# Reading a minibinder interface, mutation by mutation

The target is a HicB-like antitoxin of toxin-antitoxin system domain-containing protein from Alphaproteobacteria.

Target sequence: MRTYFALVRKEPGSDYGVDFTDFPGCITAGTTFEEACLMASEALQFHIEGMVEDGALIPAQTSLDVIMSDPRNTDAIAIQVSVSIHFQQVTR

Starting binder: SDKLVIIMTIIDENGEEEIEEIEIPLEEGESPTTEEIVEIGKKLAKEKGIEVLSMIISTVPLPDGKTPFHYLLFKAKLGDEDIIVRFRMVVVN

This is the structural model for those sequences.
Amino acid sequence: MRTYFALVRKEPGSDYGVDFTDFPGCITAGTTFEEACLMASEALQFHIEGMVEDGALIPAQTSLDVIMSDPRNTDAIAIQVSVSIHFQQVTR
Amino acid sequence: SDKLVIIMTIIDENGEEEIEEIEIPLEEGESPTTEEIVEIGKKLAKEKGIEVLSMIISTVPLPDGKTPFHYLLFKAKLGDEDIIVRFRMVVVN
């Protein structure tokens, strides 16, 4: 089991958005903070399964200190997301 | 000629699937950004009266290492019905 940081952002009058520094193509959105966090876990699991299917190496977690040193992340809330990596065929 | 090929699947509350293939012409060398892919998915859903509540976007390269494969999953409503809309999108030359 591995963990990664997700960055949760909210624009005024809009949904909560989530992205991952370690996985640039993995993005979610939800109408509440709780939904966005739940969707982040599903999205990361699905994204990593796709990477594994394609033979890509899974990056190591970038530390929170490094992530939050980027001024573009100042207004984001960092959460820790866990993922289980199992080899199986993924339907996409 | 370049095009965006889209497989749109609507999954109703009973798990029944309706599948549609859509092709959008692109200019030579054009590759939609993630923001553009999301807007296209939202537009297609809106045309069917679907209200999007939350989404997952997953973009990974195909085995060629160059061509992005975009997967979108919308948790949505059609009227009072909870549905899922799935998109698979890829640029084809």
């Amino acid at each position: 089991m591995r963990t990664y940081f997700a960055l949760v952002r909210k624009e005024p009058g809009s949904d909560y958005g989530v992205d991952f520094t370690d996985f640039p193509g993995c993005i979610t959105a939800g109408t509440t903070f709780e939904e966005a966090c739940l969707m982040a876990s599903e999205a990361l699991q699905f994204h990593i399964e796709g990477m594994v299917e394609d033979g890509a190496l899974i990056p190591a977690q970038t530390s929170l200190d490094v992530i939050m040193s980027d001024p573009r992340n100042t207004d984001a809330i960092a959460i820790q997301v866990s993922v289980s990596i199992h080899f199986q065929q993924v339907t996409r | 000629s370049d095009k965006l090929v889209i497989i749109m699947t609507i999954i109703d509350e009973n798990g029944e699937e309706e599948i549609e293939e859509i092709e959008i012409p692109l200019e030579e060398g054009e590759s939609p950004t993630t923001e553009e892919i999301v807007e296209i998915g939202k537009k297609l859903a809106k045309e069917k009266g679907i209200e999007v509540l939350s989404m997952i976007i997953s973009t990974v390269p195909l085995p060629d290492g160059k061509t992005p494969f975009h997967y979108l999953l919308f948790k949505a409503k059609l009227g009072d019905e909870d549905i899922i809309v799935r998109f698979r999108m890829v640029v084809v030359n």

All structures and binding changes here are computed predictions, not measurements.

## S58V

Problem: I'm planning to introduce S58V into the binder. What happens to binding?

Solution: Predicted binding decreases. Binder S58, on strand 3, rests against target F46 and hydrogen-bonds to target H47. Valine has no hydroxyl for that bond, a plausible cause, though the candidate cannot be placed reliably. The starting binder remains the current lead.

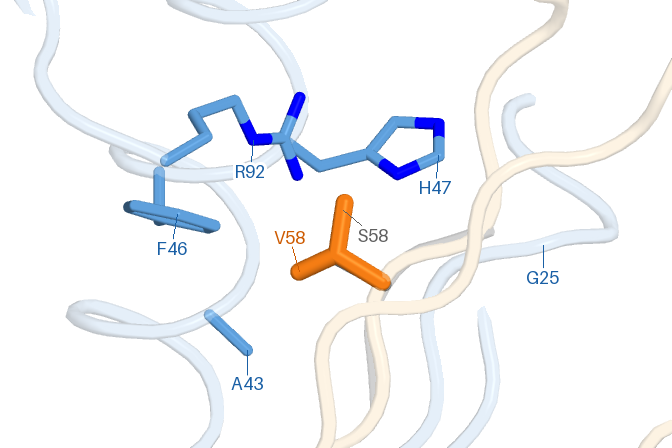
S58V overlaid on the starting pose near target F46 and H47, with the old side chain gray, the new one orange and target residues blue. Throughout, dashed lines are the polar contacts of just the one model drawn; a bond that most other predictions lack is treated as absent in the text.

## S58P

Problem: What does S58P do to target engagement?

Solution: Engagement is predicted to weaken, and no trustworthy pose emerges. Proline also removes the hydroxyl, and its constrained backbone may distort the strand. Serine stays.

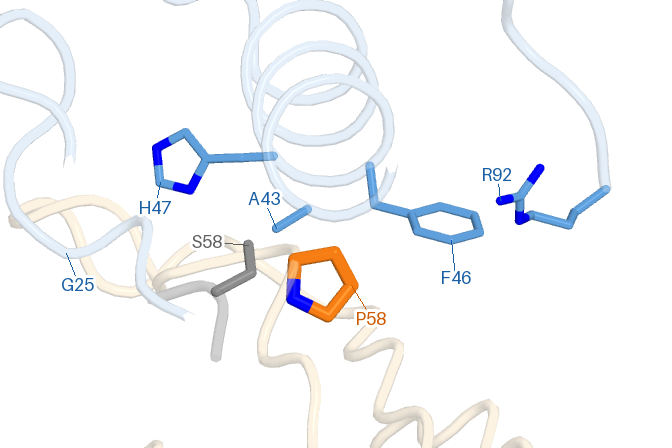
S58P near target A43, F46 and H47.

## V60I

Problem: Is V60I a good or bad idea for binding?

Solution: Good idea: predicted affinity rises. On strand 3, binder V60 touches only target H47, while isoleucine also reaches G50 and M51 along the target helix. The extra carbon probably buries more nonpolar surface. This candidate becomes the current lead.

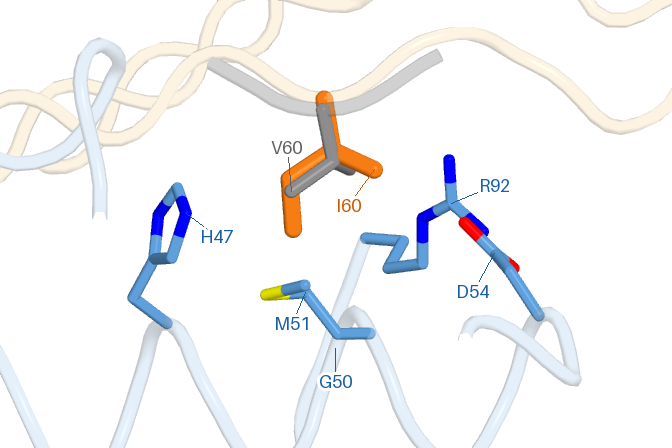
V60I beside target H47, G50 and M51.

## I56S

Problem: True or false: would I56S cost the binder some binding?

Solution: True, and the predicted loss is large. Binder I56 extends from strand 3 to the target's helical M39, E42 and A43. Small, polar serine probably leaves that patch poorly covered, although the candidate has no dependable pose to inspect. Isoleucine stays.

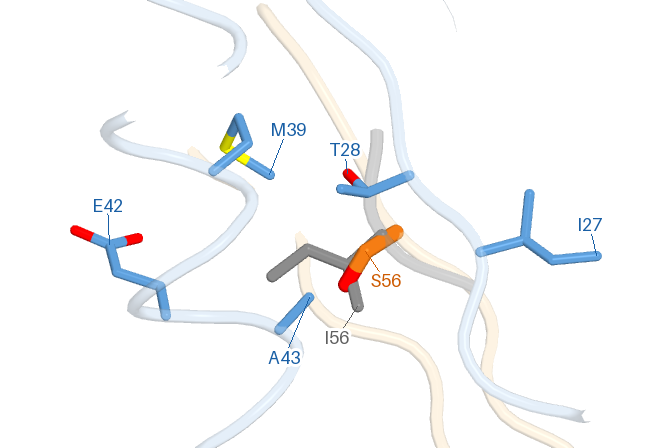
I56S near target M39, E42 and A43.

## I60E

Problem: Does I60E weaken or strengthen the association?

Solution: It weakens the modelled association and leaves the binding geometry uncertain. Burying glutamate's charge where isoleucine meets target H47, G50 and M51 is likely to be costly. The current lead keeps I60.

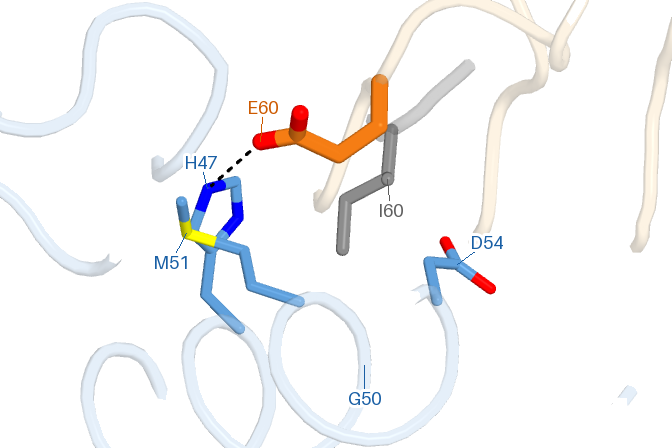
I60E near target H47, G50, M51 and D54.

## I57V

Problem: Suppose I introduce I57V. What happens to binding?

Solution: Computed binding decreases. Binder I57 pairs its backbone with I27 on a target strand and also packs against it. The shorter valine keeps the hydrogen bond but loses the packing, while contacts with target E35 and R92 disappear elsewhere. Which loss matters is unclear. Isoleucine stays.

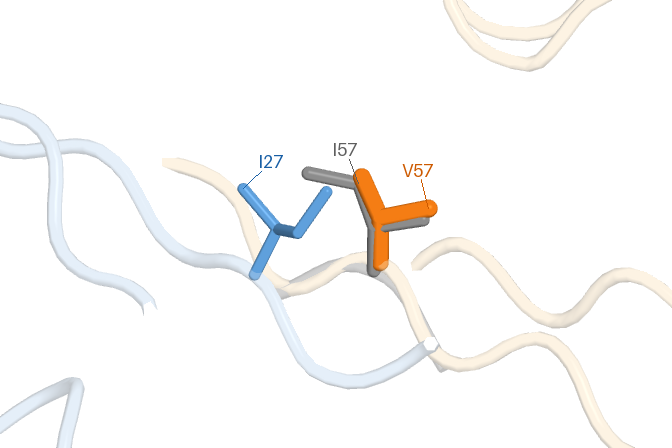
I57V opposite target I27.

## R88K

Problem: What is the consequence of R88K for engagement?

Solution: Engagement is predicted to strengthen. Binder R88, on strand 5, lies against target R92 and hydrogen-bonds to its backbone, whereas lysine makes no lasting target contact. That alone cannot explain a gain.

Elsewhere, binder I56 and L73 now meet target F46, binder M55 moves its backbone hydrogen bond from target A29 to T28, and binder S54 lets go of target E35. Releasing target R92 may let the binder settle better against the helix. The current lead now carries K88.

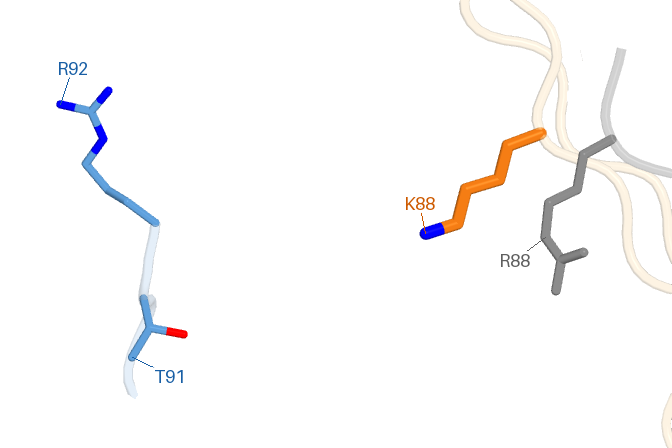
R88K near target T91 and R92.

## L73F

Problem: How about L73F, good idea or bad?

Solution: Bad idea: predicted binding drops. Both side chains reach from binder strand 4 to target F46, but with phenylalanine, binder I56 loses its packing against target F46, as does binder S58 against target H47. The bulkier ring may nudge its neighbours away. Leucine stays.

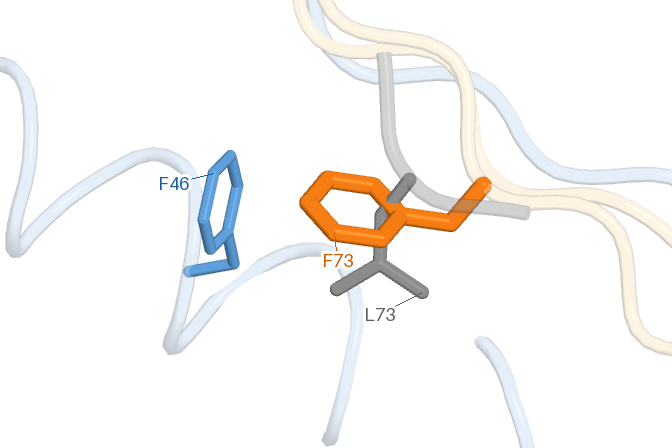
L73F beside target F46.

## S58N

Problem: True or false: does S58N sacrifice some binding?

Solution: True: predicted binding falls sharply, with no reliable pose. Binder S58 now nestles against target F46 and H47 while hydrogen-bonding to the latter. Asparagine can form hydrogen bonds too, so taken with valine and proline, this suggests that serine's small size and hydroxyl placement both matter. Serine stays.

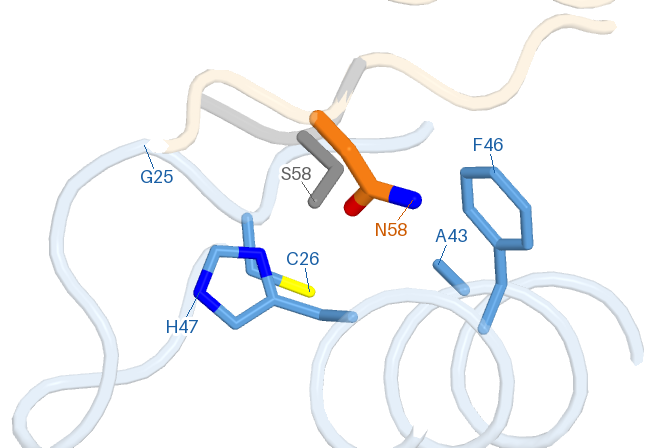
S58N near target C26, F46 and H47.

## K75L

Problem: Does K75L strengthen or weaken the association?

Solution: It greatly weakens the predicted association. Binder K75, on strand 4, leans on target M39 and forms a salt bridge with target E42. Leucine preserves the first contact but has no charge for the second. Binder I56 and L73 also lose target F46, so the bridge may help hold the interface in position. Lysine stays.

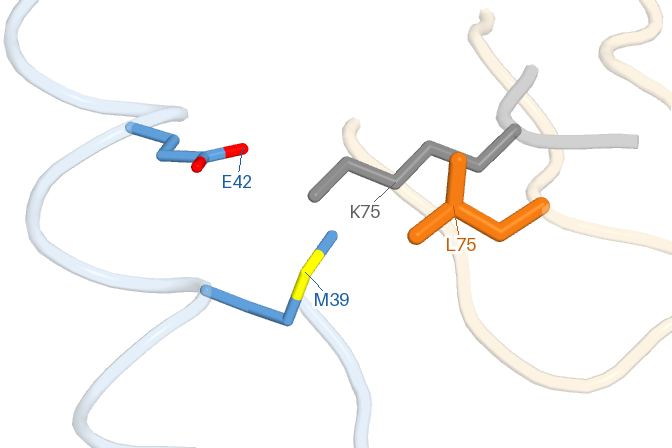
K75L beside target M39 and E42.

## I57M

Problem: If I introduce I57M, what happens to binding?

Solution: Modelled binding decreases steeply. Methionine keeps the backbone hydrogen bond to target I27 but no longer packs against it. Isoleucine branches next to the backbone, a shape that favors strands, so flexible methionine may support the pairing less well. The current lead is unchanged.

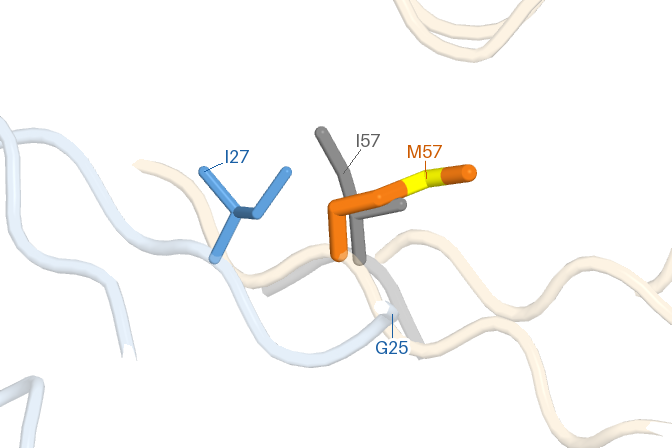
I57M near target G25 and I27.

## S54L

Problem: What should we expect from S54L for engagement?

Solution: Stronger engagement is predicted. On binder strand 3, serine touches only target M39, while leucine spans target E35 and M39, probably covering more of their nonpolar atoms. Farther away, binder F69 gains packing against target D54, and binder Y71 hydrogen-bonds to the same aspartate. This candidate becomes the current lead.

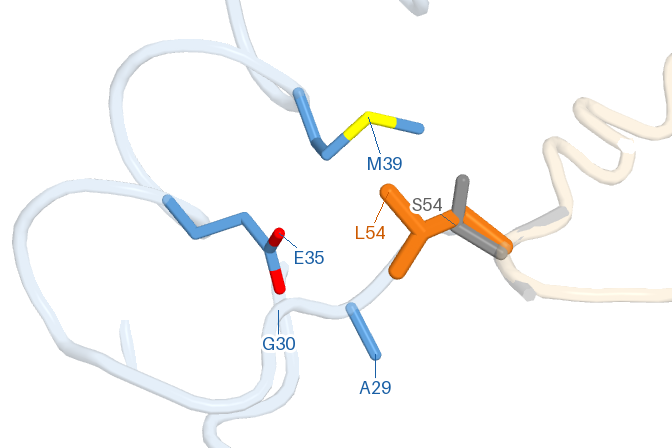
S54L beside target E35 and M39.

## I60M

Problem: Is I60M a good or bad move for binding?

Solution: Bad move: computed binding drops a long way. Methionine touches target H47, G50 and M51 just as isoleucine does, though binder F69 loses target D54. The contacts do not readily explain so large a drop; isoleucine's stiffer, branched shape may simply fit better. It stays.

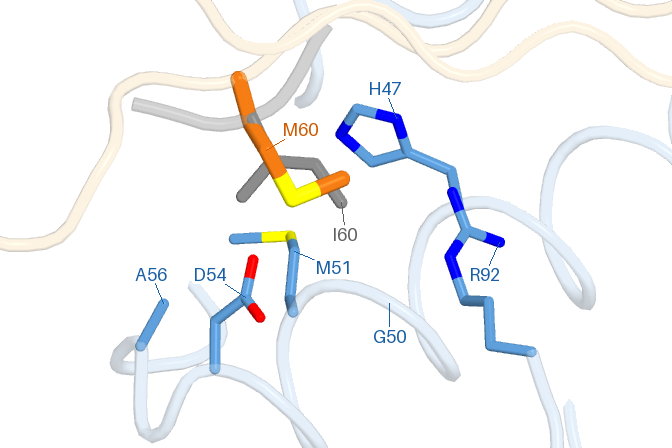
I60M near target H47, G50, M51 and D54.

## I57M alongside L54

Problem: True or false: with binder L54 in place, would I57M cost binding?

Solution: True, the predicted loss is again large. This time methionine packs against target I27 while isoleucine does not, and both keep the backbone bond. Lost packing therefore cannot explain both methionine results, whereas strand preference remains plausible. Isoleucine stays.

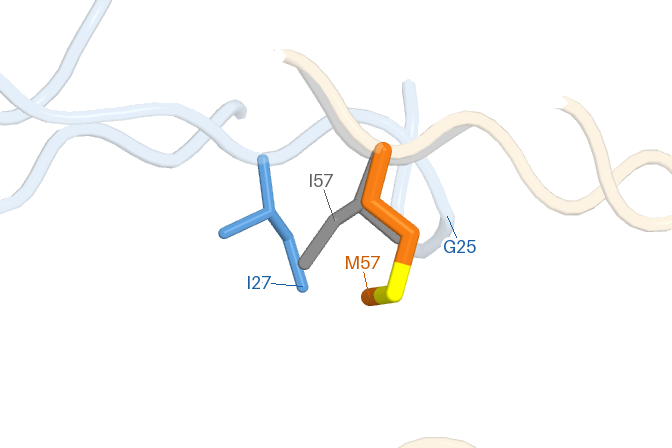
I57M in the L54 binder, near target G25 and I27.

## F69A

Problem: Does F69A weaken or strengthen the association?

Solution: It weakens the computed association. The ring of binder F69, on strand 4, rests against target D54, while alanine makes no stable contact. Binder Y71 also loses its hydrogen bond to that aspartate, suggesting that a long side chain at 69 steadies this region. Phenylalanine stays.

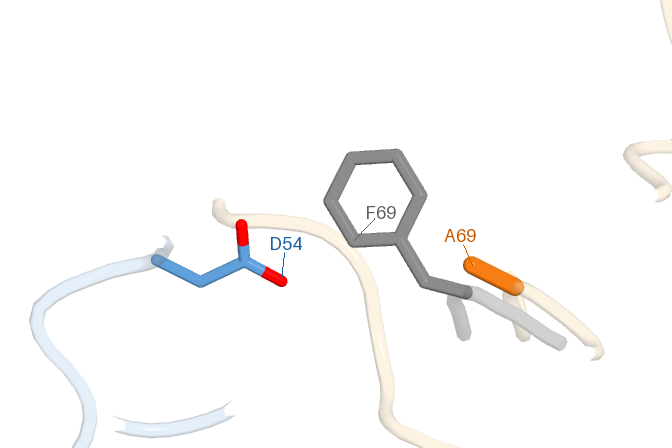
F69A near target D54.

## Y71R

Problem: Say I introduce Y71R. What happens to binding?

Solution: Predicted binding increases. Binder Y71, on strand 4, touches target F46 and hydrogen-bonds to target D54. Arginine keeps the F46 contact, adds target G50 and forms salt bridges with target E53 and D54. Binder R86 also gains a bridge to target E49. A long, positive side chain seems well matched to this acidic stretch of helix. The current lead adopts R71.

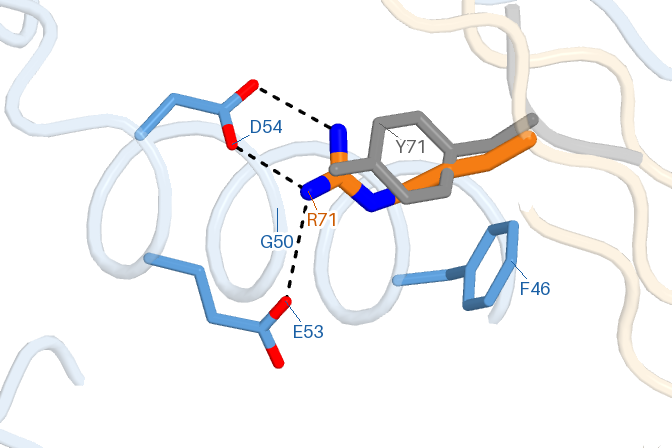
Y71R beside target F46, G50, E53 and D54.

## F69R

Problem: What does F69R mean for engagement?

Solution: Little or no change is predicted. Arginine keeps phenylalanine's packing against target D54 and adds a salt bridge to it. However, binder R71 trades its bridges with target E53 and D54 for one with E49, and binder I60 loses target H47. Gains and losses may cancel. The current lead keeps F69.

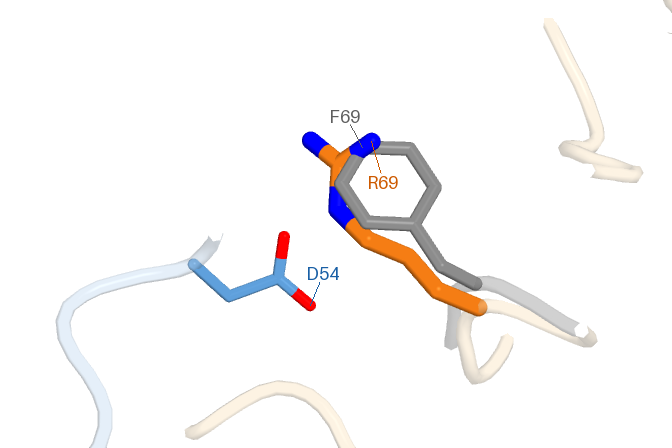
F69R beside target D54.

## I57V alongside L54, R71 and K88

Problem: In this background, is I57V a good or bad idea?

Solution: Neither, really: predicted binding holds about steady. Both residues make only the backbone hydrogen bond to target I27. Valine retains the strand-favoring branch and, unlike before, gives up no contacts, which may explain the tolerance. Isoleucine stays.

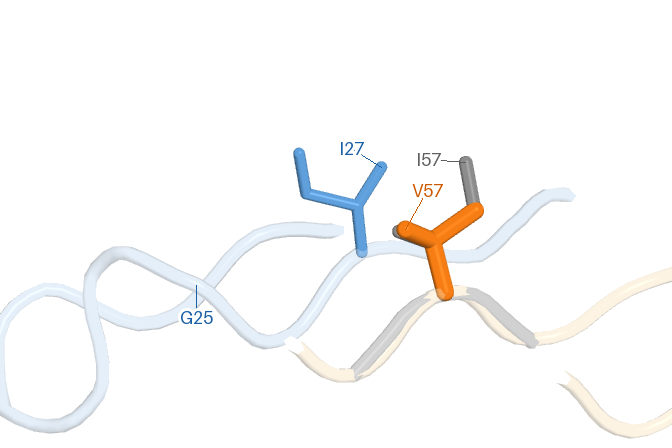
I57V near target G25 and I27.

## S54L, V60I, Y71R and R88K together

The best candidate in the series carries these four mutations. Its interface is confidently modelled, and its predicted binding is far better than the starting binder's.

Final binder: SDKLVIIMTIIDENGEEEIEEIEIPLEEGESPTTEEIVEIGKKLAKEKGIEVLLMIISTIPLPDGKTPFHRLLFKAKLGDEDIIVRFKMVVVN

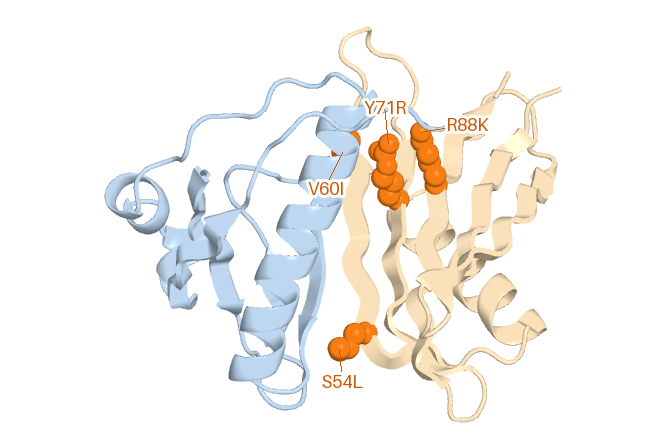
The final complex, with the target pale blue, the binder pale orange and the side chains from S54L, V60I, Y71R and R88K as orange spheres.

## What this target wants from a binder

The predictions favor a strand whose backbone, at binder positions 55, 57 and 59, hydrogen-bonds to target T28, I27 and G25. Position 57 suits isoleucine, or valine in some backgrounds.

Against the target's helical surface, they favor branched hydrophobic side chains at binder L54, I56, I60 and L73, with a small hydroxyl at S58 for target H47. Positive charges at binder K75, R71 and R86 complement target E42, E53/D54 and E49, respectively. Binder position 69 accepts phenylalanine or arginine, and 88 does better with lysine than arginine despite losing direct contact.

In the binder, the predictions argue against valine, proline or asparagine at 58, methionine at 57 or 60, serine at 56, glutamate at 60, alanine at 69, phenylalanine at 73 and leucine in place of the charge at 75.